The target is an ABM domain-containing protein from Bacteroidota, and the sequence used here may represent a single domain of it: MFVRIVKMSFHPEKIEAFLFNFNEKKEFIRKSAGCRLLELYRDKTNPSIFFTYSYWDTEQDLENYRNSDLFKGVWAKTKVLFNDKPQAWSLDKLTSLP

Its binding site is largely helical, with neighbouring strand and loop residues, and mixes nonpolar side chains with lysines and arginines. The binder is an antibody Fv with this starting sequence: VH: QVQLVQSGAEVKKPGASVKVSCKASGYTFTDYMINWMRQAPGQGLEWMGWIYPGYSVTTYADKFQGRVTFTLDTSISTAYMELSRLRSDDTAVYYCARDASDKDIVAPAFGIWGQGTLVTVSS VL: DVVMTQSPLSLPVTLGQPASISCRSSQSLLDVEGINFLHWYLQKPGQSPQLLIYLASNRASGVPDRFSGSGSGTDFTLKISRVEAEDVGVYYCMQEDVYPFTFGQGTKLEIK

The two are predicted to dock like this:
Amino acid sequence: MFVRIVKMSFHPEKIEAFLFNFNEKKEFIRKSAGCRLLELYRDKTNPSIFFTYSYWDTEQDLENYRNSDLFKGVWAKTKVLFNDKPQAWSLDKLTSLP
Amino acid sequence: QVQLVQSGAEVKKPGASVKVSCKASGYTFTDYMINWMRQAPGQGLEWMGWIYPGYSVTTYADKFQGRVTFTLDTSISTAYMELSRLRSDDTAVYYCARDASDKDIVAPAFGIWGQGTLVTVSS
Amino acid sequence: DVVMTQSPLSLPVTLGQPASISCRSSQSLLDVEGINFLHWYLQKPGQSPQLLIYLASNRASGVPDRFSGSGSGTDFTLKISRVEAEDVGVYYCMQEDVYPFTFGQGTKLEIK
């Protein structure tokens, strides 16, 4: 199991469109094989910056999702709303405290 | 059937404005962006921008910023492109286009195109 | 602006023979999710453009399997395994990665 983080930045006037699109698709994304968690965060200082935080069983599960029609559609509709290039990380969880 | 039907050809003088309509049918108008392109006679394609009908959010190519306006009438599923202060080099076929889609799948790229609207700008 | 450069600009082909069109972008079209935002269109004489290939390698609905797309980053190729009379027209690549979205100059395919 590993963590996927995606940082996104939007034009202020396009944030509502992003949130609507994400909210319509979030349950389908969460149901993807190997996905164990999906969370959306907004930066407290710059409200145009958002992060998705997700758990995936294996890197192959994430890759299968990224090659799916679901992801390609969601990403294409989200990408057009960005005001800056996104960043992404795949992370090993080194410590977890309940 | 998913269709985009555009208004008829227009002849305009330099300095005038033109407003091209793009009527959508066969799908939920508010779910998909409408992109606008143009093609001068014998030339390639040029992207002008898009509008997202569900949120009335627009993006204009910098080249057209300040001269182009995208608007909507959602009650008749119609998008409009208005280009002002026309010049002779604005003579082109103007196209609207929507994302490619299969019934339940939205694919990126411009899969559904209007038939084009010739705008001729001549003195 | 991202410049899209097609080669060749004119492509005469014998019916039944393969054809290949190159598209090069002035910067990588590969995003953080490993997706190339590069599309191919065909504009037949007197018609609107029609989508052939999206995201570098996916055939659009109704497009024959003799059309294929490949490549990544800055270099992309459209191939037609056996050219038919209905394939005549101008082929355009387009990037949808960075604003403004830009098209290649076009490749005119003709039957010789």

Binder residues carry H: for the heavy chain or L: for the light chain, numbered sequentially along each; target residues have no prefix. At the outset, CDR-H2 meets Lys14, Ala17 and Phe20, while CDR-L1 lies along the helical stretch from Phe71 to Lys79. Every structure and outcome here is a computational prediction, not a laboratory observation.

The first design, L:Asp31→Leu + L:Asn58→Thr, is predicted to bind far worse than the start. In CDR-L1, L:Asp31 hydrogen-bonds to Trp75 and forms a salt bridge with Lys79, neither of which a leucine side chain can do. In CDR-L2, threonine may be too short to keep the hydrogen bond from L:Asn58 to Lys72. No reliable pose emerges, so these losses are inferred.

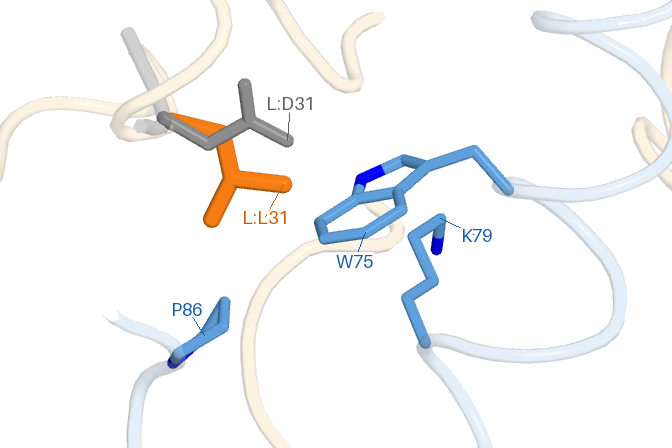
L:Asp31→Leu beside Trp75, Lys79 and Pro86, with the old side chain gray, the new one orange and target residues blue. Dashes in these pictures mark polar contacts in a single prediction; the text follows the consensus of the predictions, so the two can differ.

H:Tyr55→Val + L:Ile35→Tyr + L:Tyr99→Lys is also predicted to bind far worse, and cannot be placed with confidence. Valine shrinks the CDR-H2 side chain covering Ala17 and Phe20, while tyrosine enlarges the CDR-L1 residue against Phe71 and Lys72. Lysine replaces a CDR-L3 ring that rests on Val80 and hydrogen-bonds to its backbone. Any of these could be responsible.

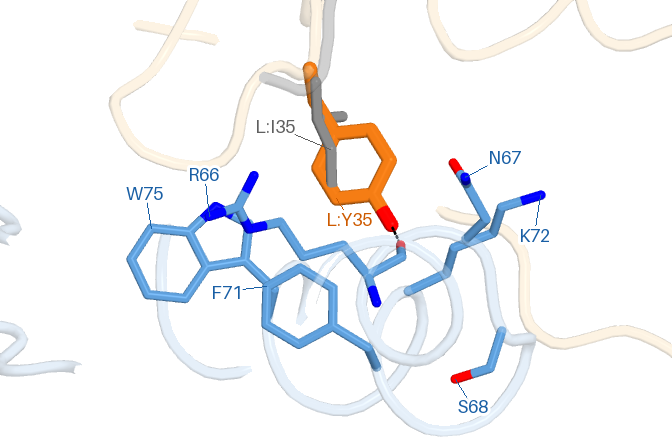
L:Ile35→Tyr near Arg66, Phe71, Lys72 and Trp75.

With H:Tyr52→Phe + H:Tyr55→Phe in CDR-H2, predicted binding is worse. H:Phe52 reaches Ala17, where tyrosine had no consistent partner, and H:Phe55 adds Glu16 to its contacts with Ala17 and Phe20. Elsewhere, L:Glu33 stops packing against Arg66. These contacts do not clearly explain the cost of removing the hydroxyls.

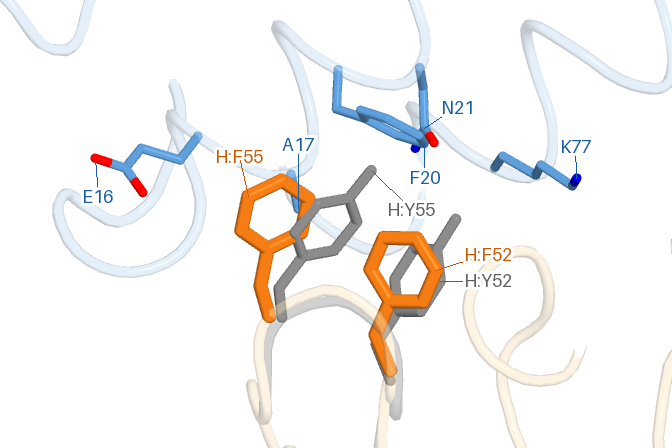
H:Tyr52→Phe + H:Tyr55→Phe with Glu16, Ala17 and Phe20.

H:Val106→Thr + H:Pro108→Val + L:Glu96→Gln is predicted to bind about as well as the start, which remains the working design. In CDR-H3, threonine gives up fleeting contact with Asp69 and Gly73, and valine takes over proline's place against Ala76. The CDR-L3 glutamine, like the glutamate, only grazes Lys79.

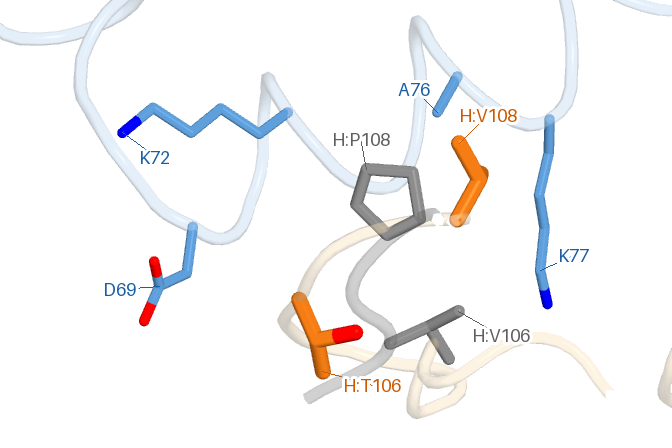
H:Val106→Thr + H:Pro108→Val facing Asp69, Lys72, Ala76 and Lys77.

Far worse binding is predicted for H:Tyr55→Trp + L:Phe37→Met + L:Phe101→Ile. Methionine removes the CDR-L1 ring lying against Trp75, Ala76 and Lys79, tryptophan may crowd Ala17 and Phe20, and isoleucine replaces a CDR-L3 ring that scarcely reaches Val80. There is no dependable pose, and the effects cannot be separated.

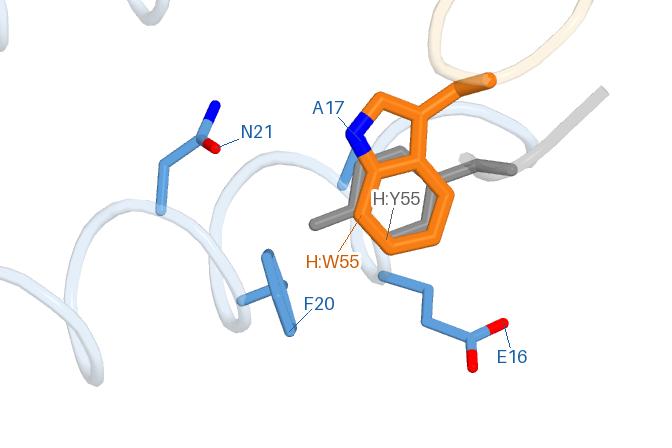
H:Tyr55→Trp beside Glu16, Ala17, Phe20 and Asn21.

H:Tyr52→Trp is predicted to bind better and becomes the working design. Where tyrosine made no lasting contact, the indole meets Ala17, Lys77 and Leu81, although H:Trp50 gives up its own contact with Leu81. The larger ring system probably spans a gap that tyrosine leaves open.

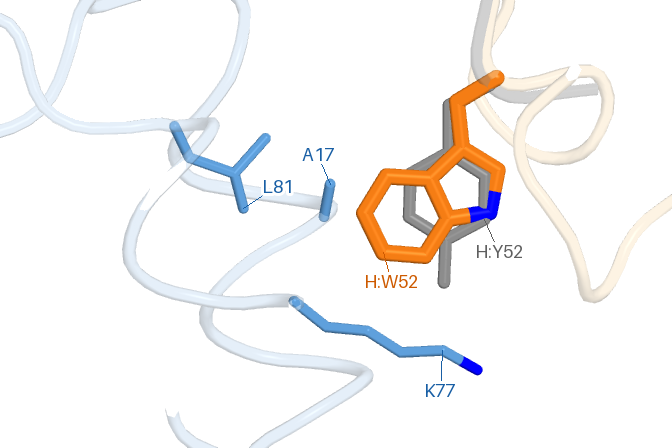
H:Tyr52→Trp with Ala17, Lys77 and Leu81.

Adding H:Val57→Ile + H:Pro108→Val gives better predicted binding, and both substitutions are carried forward. The CDR-H2 isoleucine still lies against Lys14, and the CDR-H3 valine against Ala76. H:Val106 gains packing with Lys72, while L:Asn58 loses its hydrogen bond to that lysine. A closer nonpolar fit is plausible, but neither substitution is tested alone.

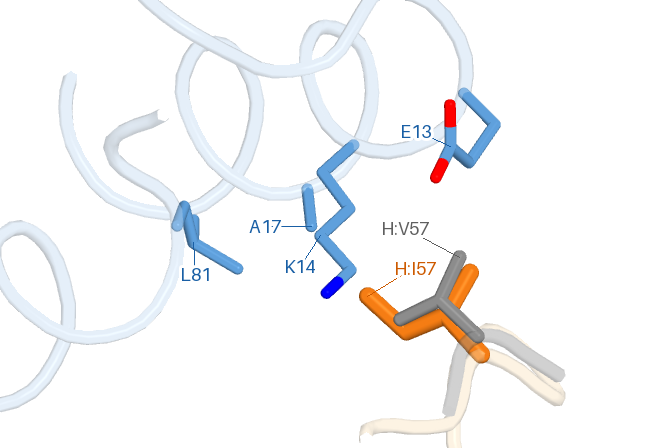
H:Val57→Ile near Glu13, Lys14, Ala17 and Leu81.

H:Thr58→Val + L:Glu33→Arg + L:Asp97→Leu is predicted to bind far worse than this working design, with no trustworthy pose. L:Glu33 in CDR-L1 pairs with Arg4 and Arg66, and L:Asp97 in CDR-L3 with Lys79. Reversing one charge and deleting the other likely spoils the match with these basic residues. H:Thr58 in CDR-H2 bonds to Lys14 through its backbone, which valine could in principle still do.

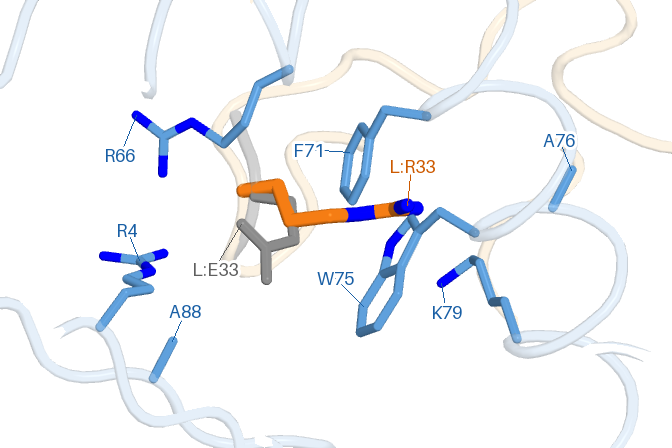
L:Glu33→Arg, overlaid on the earlier design's pose, near Arg4, Arg66, Phe71 and Trp75.

On its own, L:Phe37→Lys makes predicted binding far worse. The modelled complex is uncertain, but the substitution trades a flat ring against Trp75, Ala76 and Lys79 for a flexible cation. Lost packing and repulsion from Lys79 are both plausible causes.

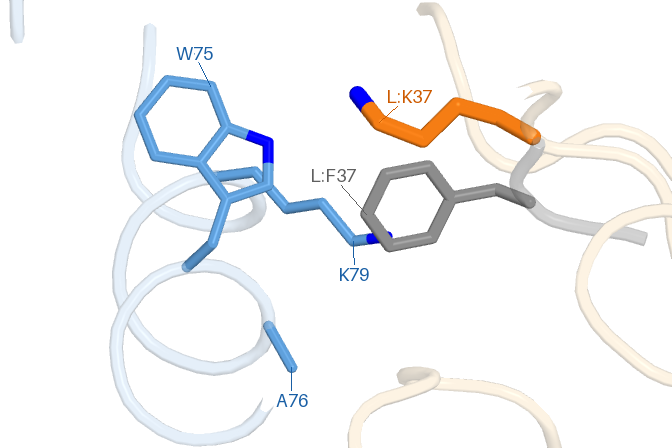
L:Phe37→Lys beside Trp75, Ala76 and Lys79.

L:Glu33→Asp is predicted to bind worse. Aspartate keeps the salt bridges to Arg4 and Arg66 and the contact with Phe71, and adds a backbone hydrogen bond to Arg66. However, it no longer packs against Arg66 or Trp75, and L:Val32 loses its backbone hydrogen bond to Arg4. New packing between L:Asp31 and Trp75 does not appear to compensate, suggesting that glutamate's length matters along with its charge.

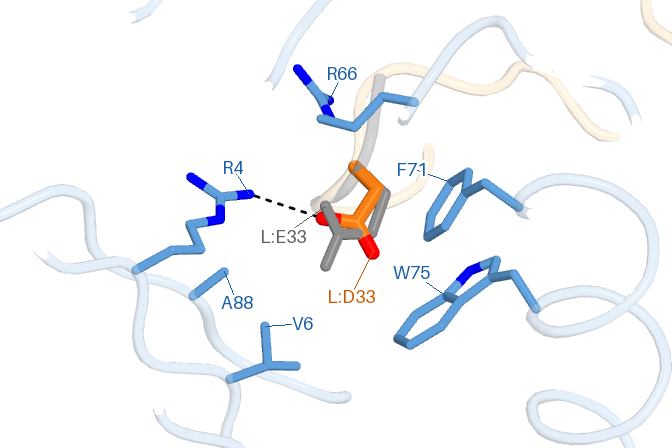
L:Glu33→Asp among Arg4, Arg66, Phe71 and Trp75.

For the reversion H:Trp52→Tyr, the prediction is worse binding. In the working design, tryptophan rests against Asn21, Lys77 and Leu81; tyrosine only brushes Asn21 and Lys77, and CDR-H3 contacts shift as well. This supports the idea that the position needs the indole's reach.

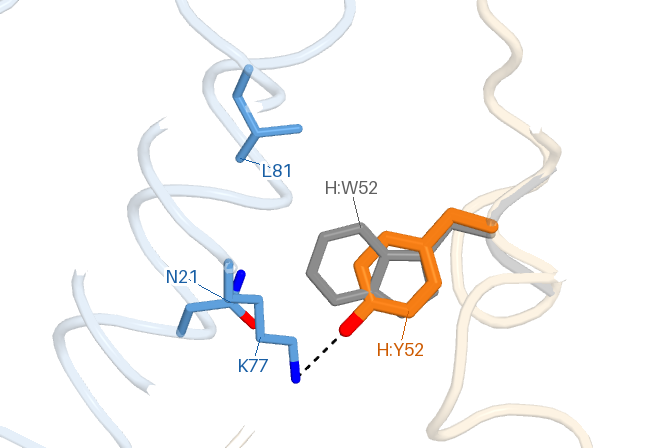
H:Trp52→Tyr with Asn21, Lys77 and Leu81.

H:Trp52→His + H:Val108→Tyr is predicted to bind far worse. The smaller histidine holds none of tryptophan's contacts, and H:Asp31 loses its backbone hydrogen bond to Lys77. H:Tyr108 keeps Ala76 and adds Lys72. Losing the indole probably contributes, though tyrosine's bulk may carry its own cost.

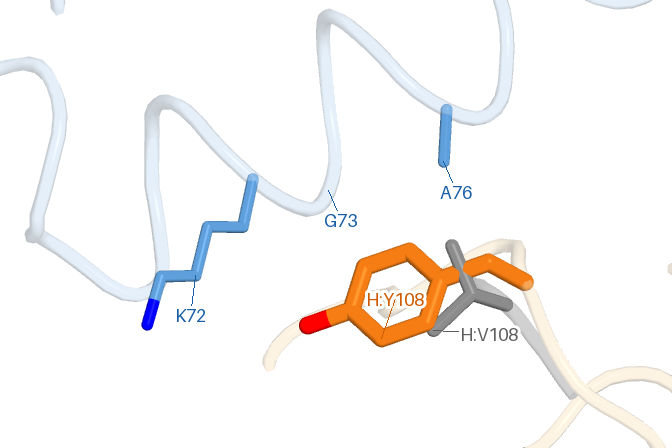
H:Val108→Tyr facing Lys72, Gly73 and Ala76.

With H:Val106→Gln + L:Glu33→Leu + L:Leu55→Tyr, binding is again predicted to be far worse, and no convincing pose appears. Leucine cannot pair with Arg4 and Arg66, a likely penalty given the other results at L:Glu33. The design also alters CDR-H3 packing against Asp69, Lys72 and Gly73, and CDR-L2 packing against Lys72, so the cause may be shared.

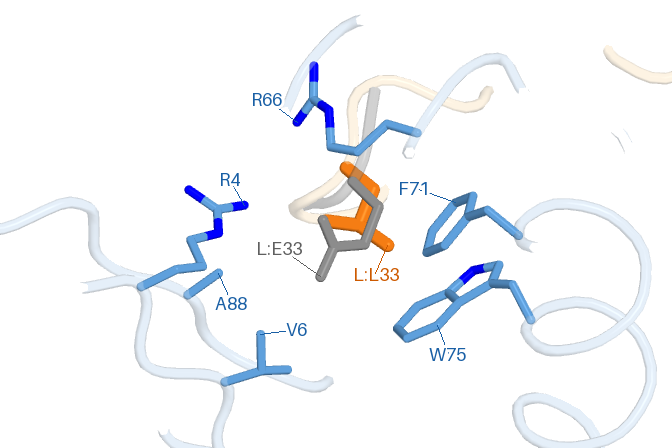
L:Glu33→Leu near Arg4, Arg66, Phe71 and Trp75.

H:Ala107→Gly leaves predicted binding essentially unchanged and is not kept. Without its methyl group, this CDR-H3 residue leaves Lys77 and only skims Ala76. The backbone bond from H:Asp31 to Lys77 also disappears, so both interactions seem dispensable.

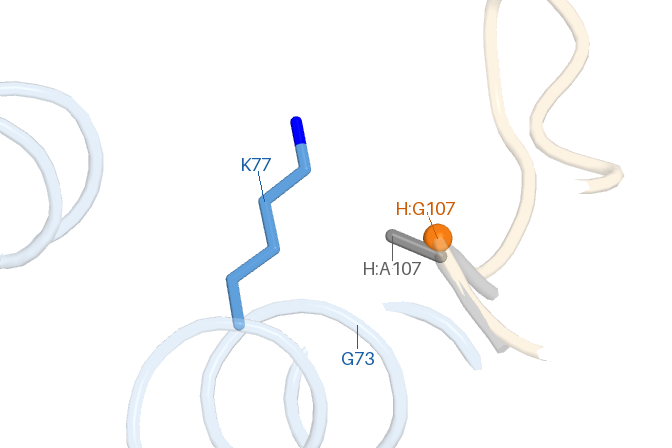
H:Ala107→Gly beside Gly73 and Lys77.

H:Asp31→Gln is predicted to bind much the same, and the working design stands. This CDR-H1 position hydrogen-bonds to Lys77 through its backbone before and after, which may explain why the exchange matters so little.

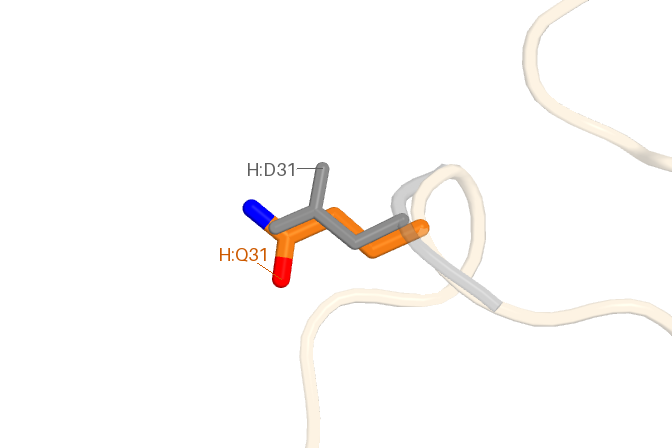
H:Asp31→Gln, with no target residue near enough to be drawn.

Worse binding is predicted for H:Asp104→Ile + L:Tyr99→Ser. The CDR-H3 isoleucine gives up only a marginal contact with Asp69, whereas serine loses both the packing against Val80 and the hydrogen bond to its backbone. Serine is the likelier cause, although H:Val106 also leaves Lys72 as H:Ile105 meets Asp69.

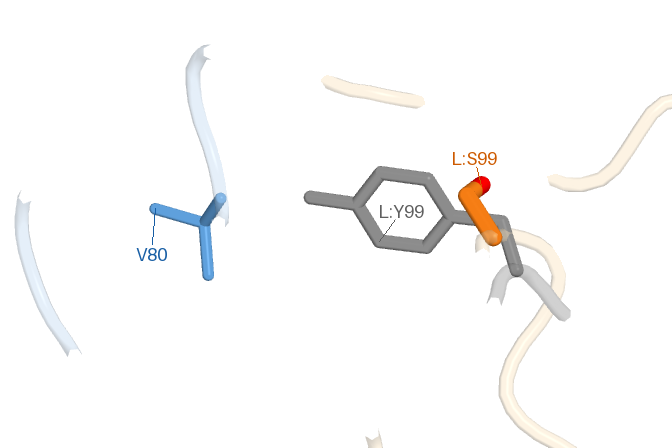
L:Tyr99→Ser next to Val80.

H:Val106→Ser + L:Glu96→Gln + L:Phe101→Trp is predicted to bind better and becomes the working design. Serine exchanges valine's packing for a hydrogen bond to the Gly73 backbone. Tryptophan settles against Val80, which phenylalanine hardly reached, while glutamine remains at the fringe of Lys79. Salt bridges also form from H:Asp99 to Lys77 and from L:Asp31 to Lys79, and L:Asp31 gains packing with Trp75. The improvement cannot be assigned to any one substitution.

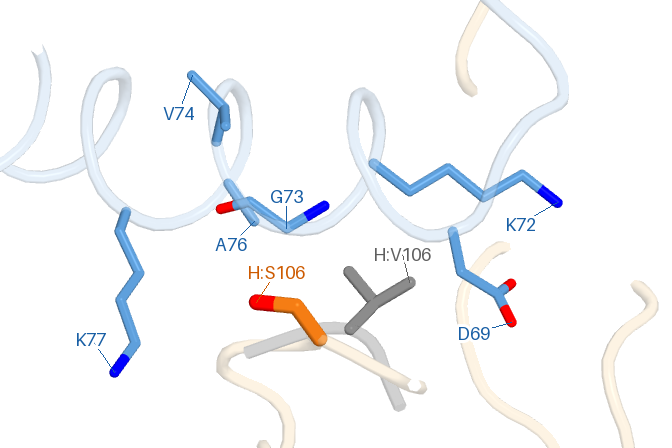
H:Val106→Ser near Asp69, Lys72, Gly73 and Lys77.

L:Tyr99→Phe is predicted to bind worse than that design. The ring still lies against Val80, but without the hydroxyl it cannot hydrogen-bond to the backbone there. That bond appears to contribute something packing alone does not supply.

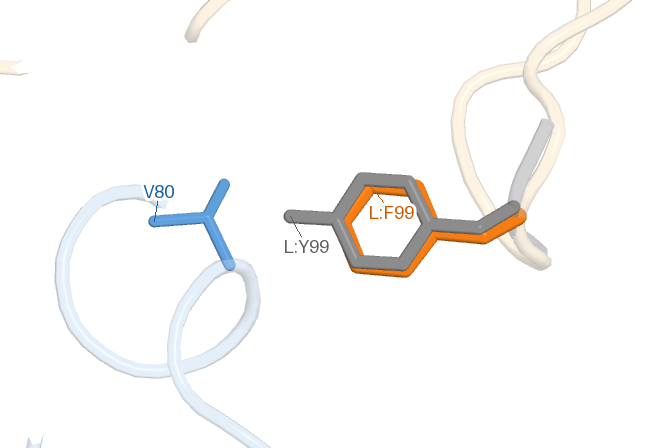
L:Tyr99→Phe next to Val80.

The best design overall carries H:Tyr52→Trp + H:Val57→Ile + H:Val106→Ser + H:Pro108→Val + L:Glu96→Gln + L:Phe101→Trp. It is predicted to bind far better than the start, with a confidently modelled interface. Its sequence is: VH: QVQLVQSGAEVKKPGASVKVSCKASGYTFTDYMINWMRQAPGQGLEWMGWIWPGYSITTYADKFQGRVTFTLDTSISTAYMELSRLRSDDTAVYYCARDASDKDISAVAFGIWGQGTLVTVSS VL: DVVMTQSPLSLPVTLGQPASISCRSSQSLLDVEGINFLHWYLQKPGQSPQLLIYLASNRASGVPDRFSGSGSGTDFTLKISRVEAEDVGVYYCMQQDVYPWTFGQGTKLEIK

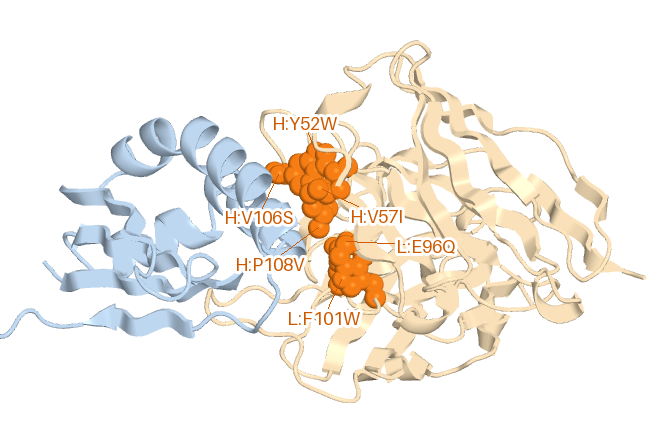
The whole final complex, with the target pale blue, the binder pale orange and side chains that differ from the start as orange spheres.

Against this target, the predictions favor a binder that covers the nonpolar helical surface and answers the surrounding positive charges. Tryptophan at H:52 reaches Lys77 and Leu81, phenylalanine at L:37 covers Trp75, Ala76 and Lys79, and tyrosine at L:99 offers Val80 both a ring and a hydroxyl. Glutamate at L:33 has the charge and length to suit Arg4 and Arg66, while aspartates at L:31, L:97 and H:99 pair with Lys79 or Lys77. Nonpolar packing by H:Ile57, H:Val108 and L:Trp101, and the hydrogen bond from H:Ser106, are favored only as parts of combinations. The predictions argue against shrinking the ring at H:52, placing a positive charge at L:37, dropping the hydroxyl at L:99, shortening the acid at L:33, or removing the acids that form salt bridges.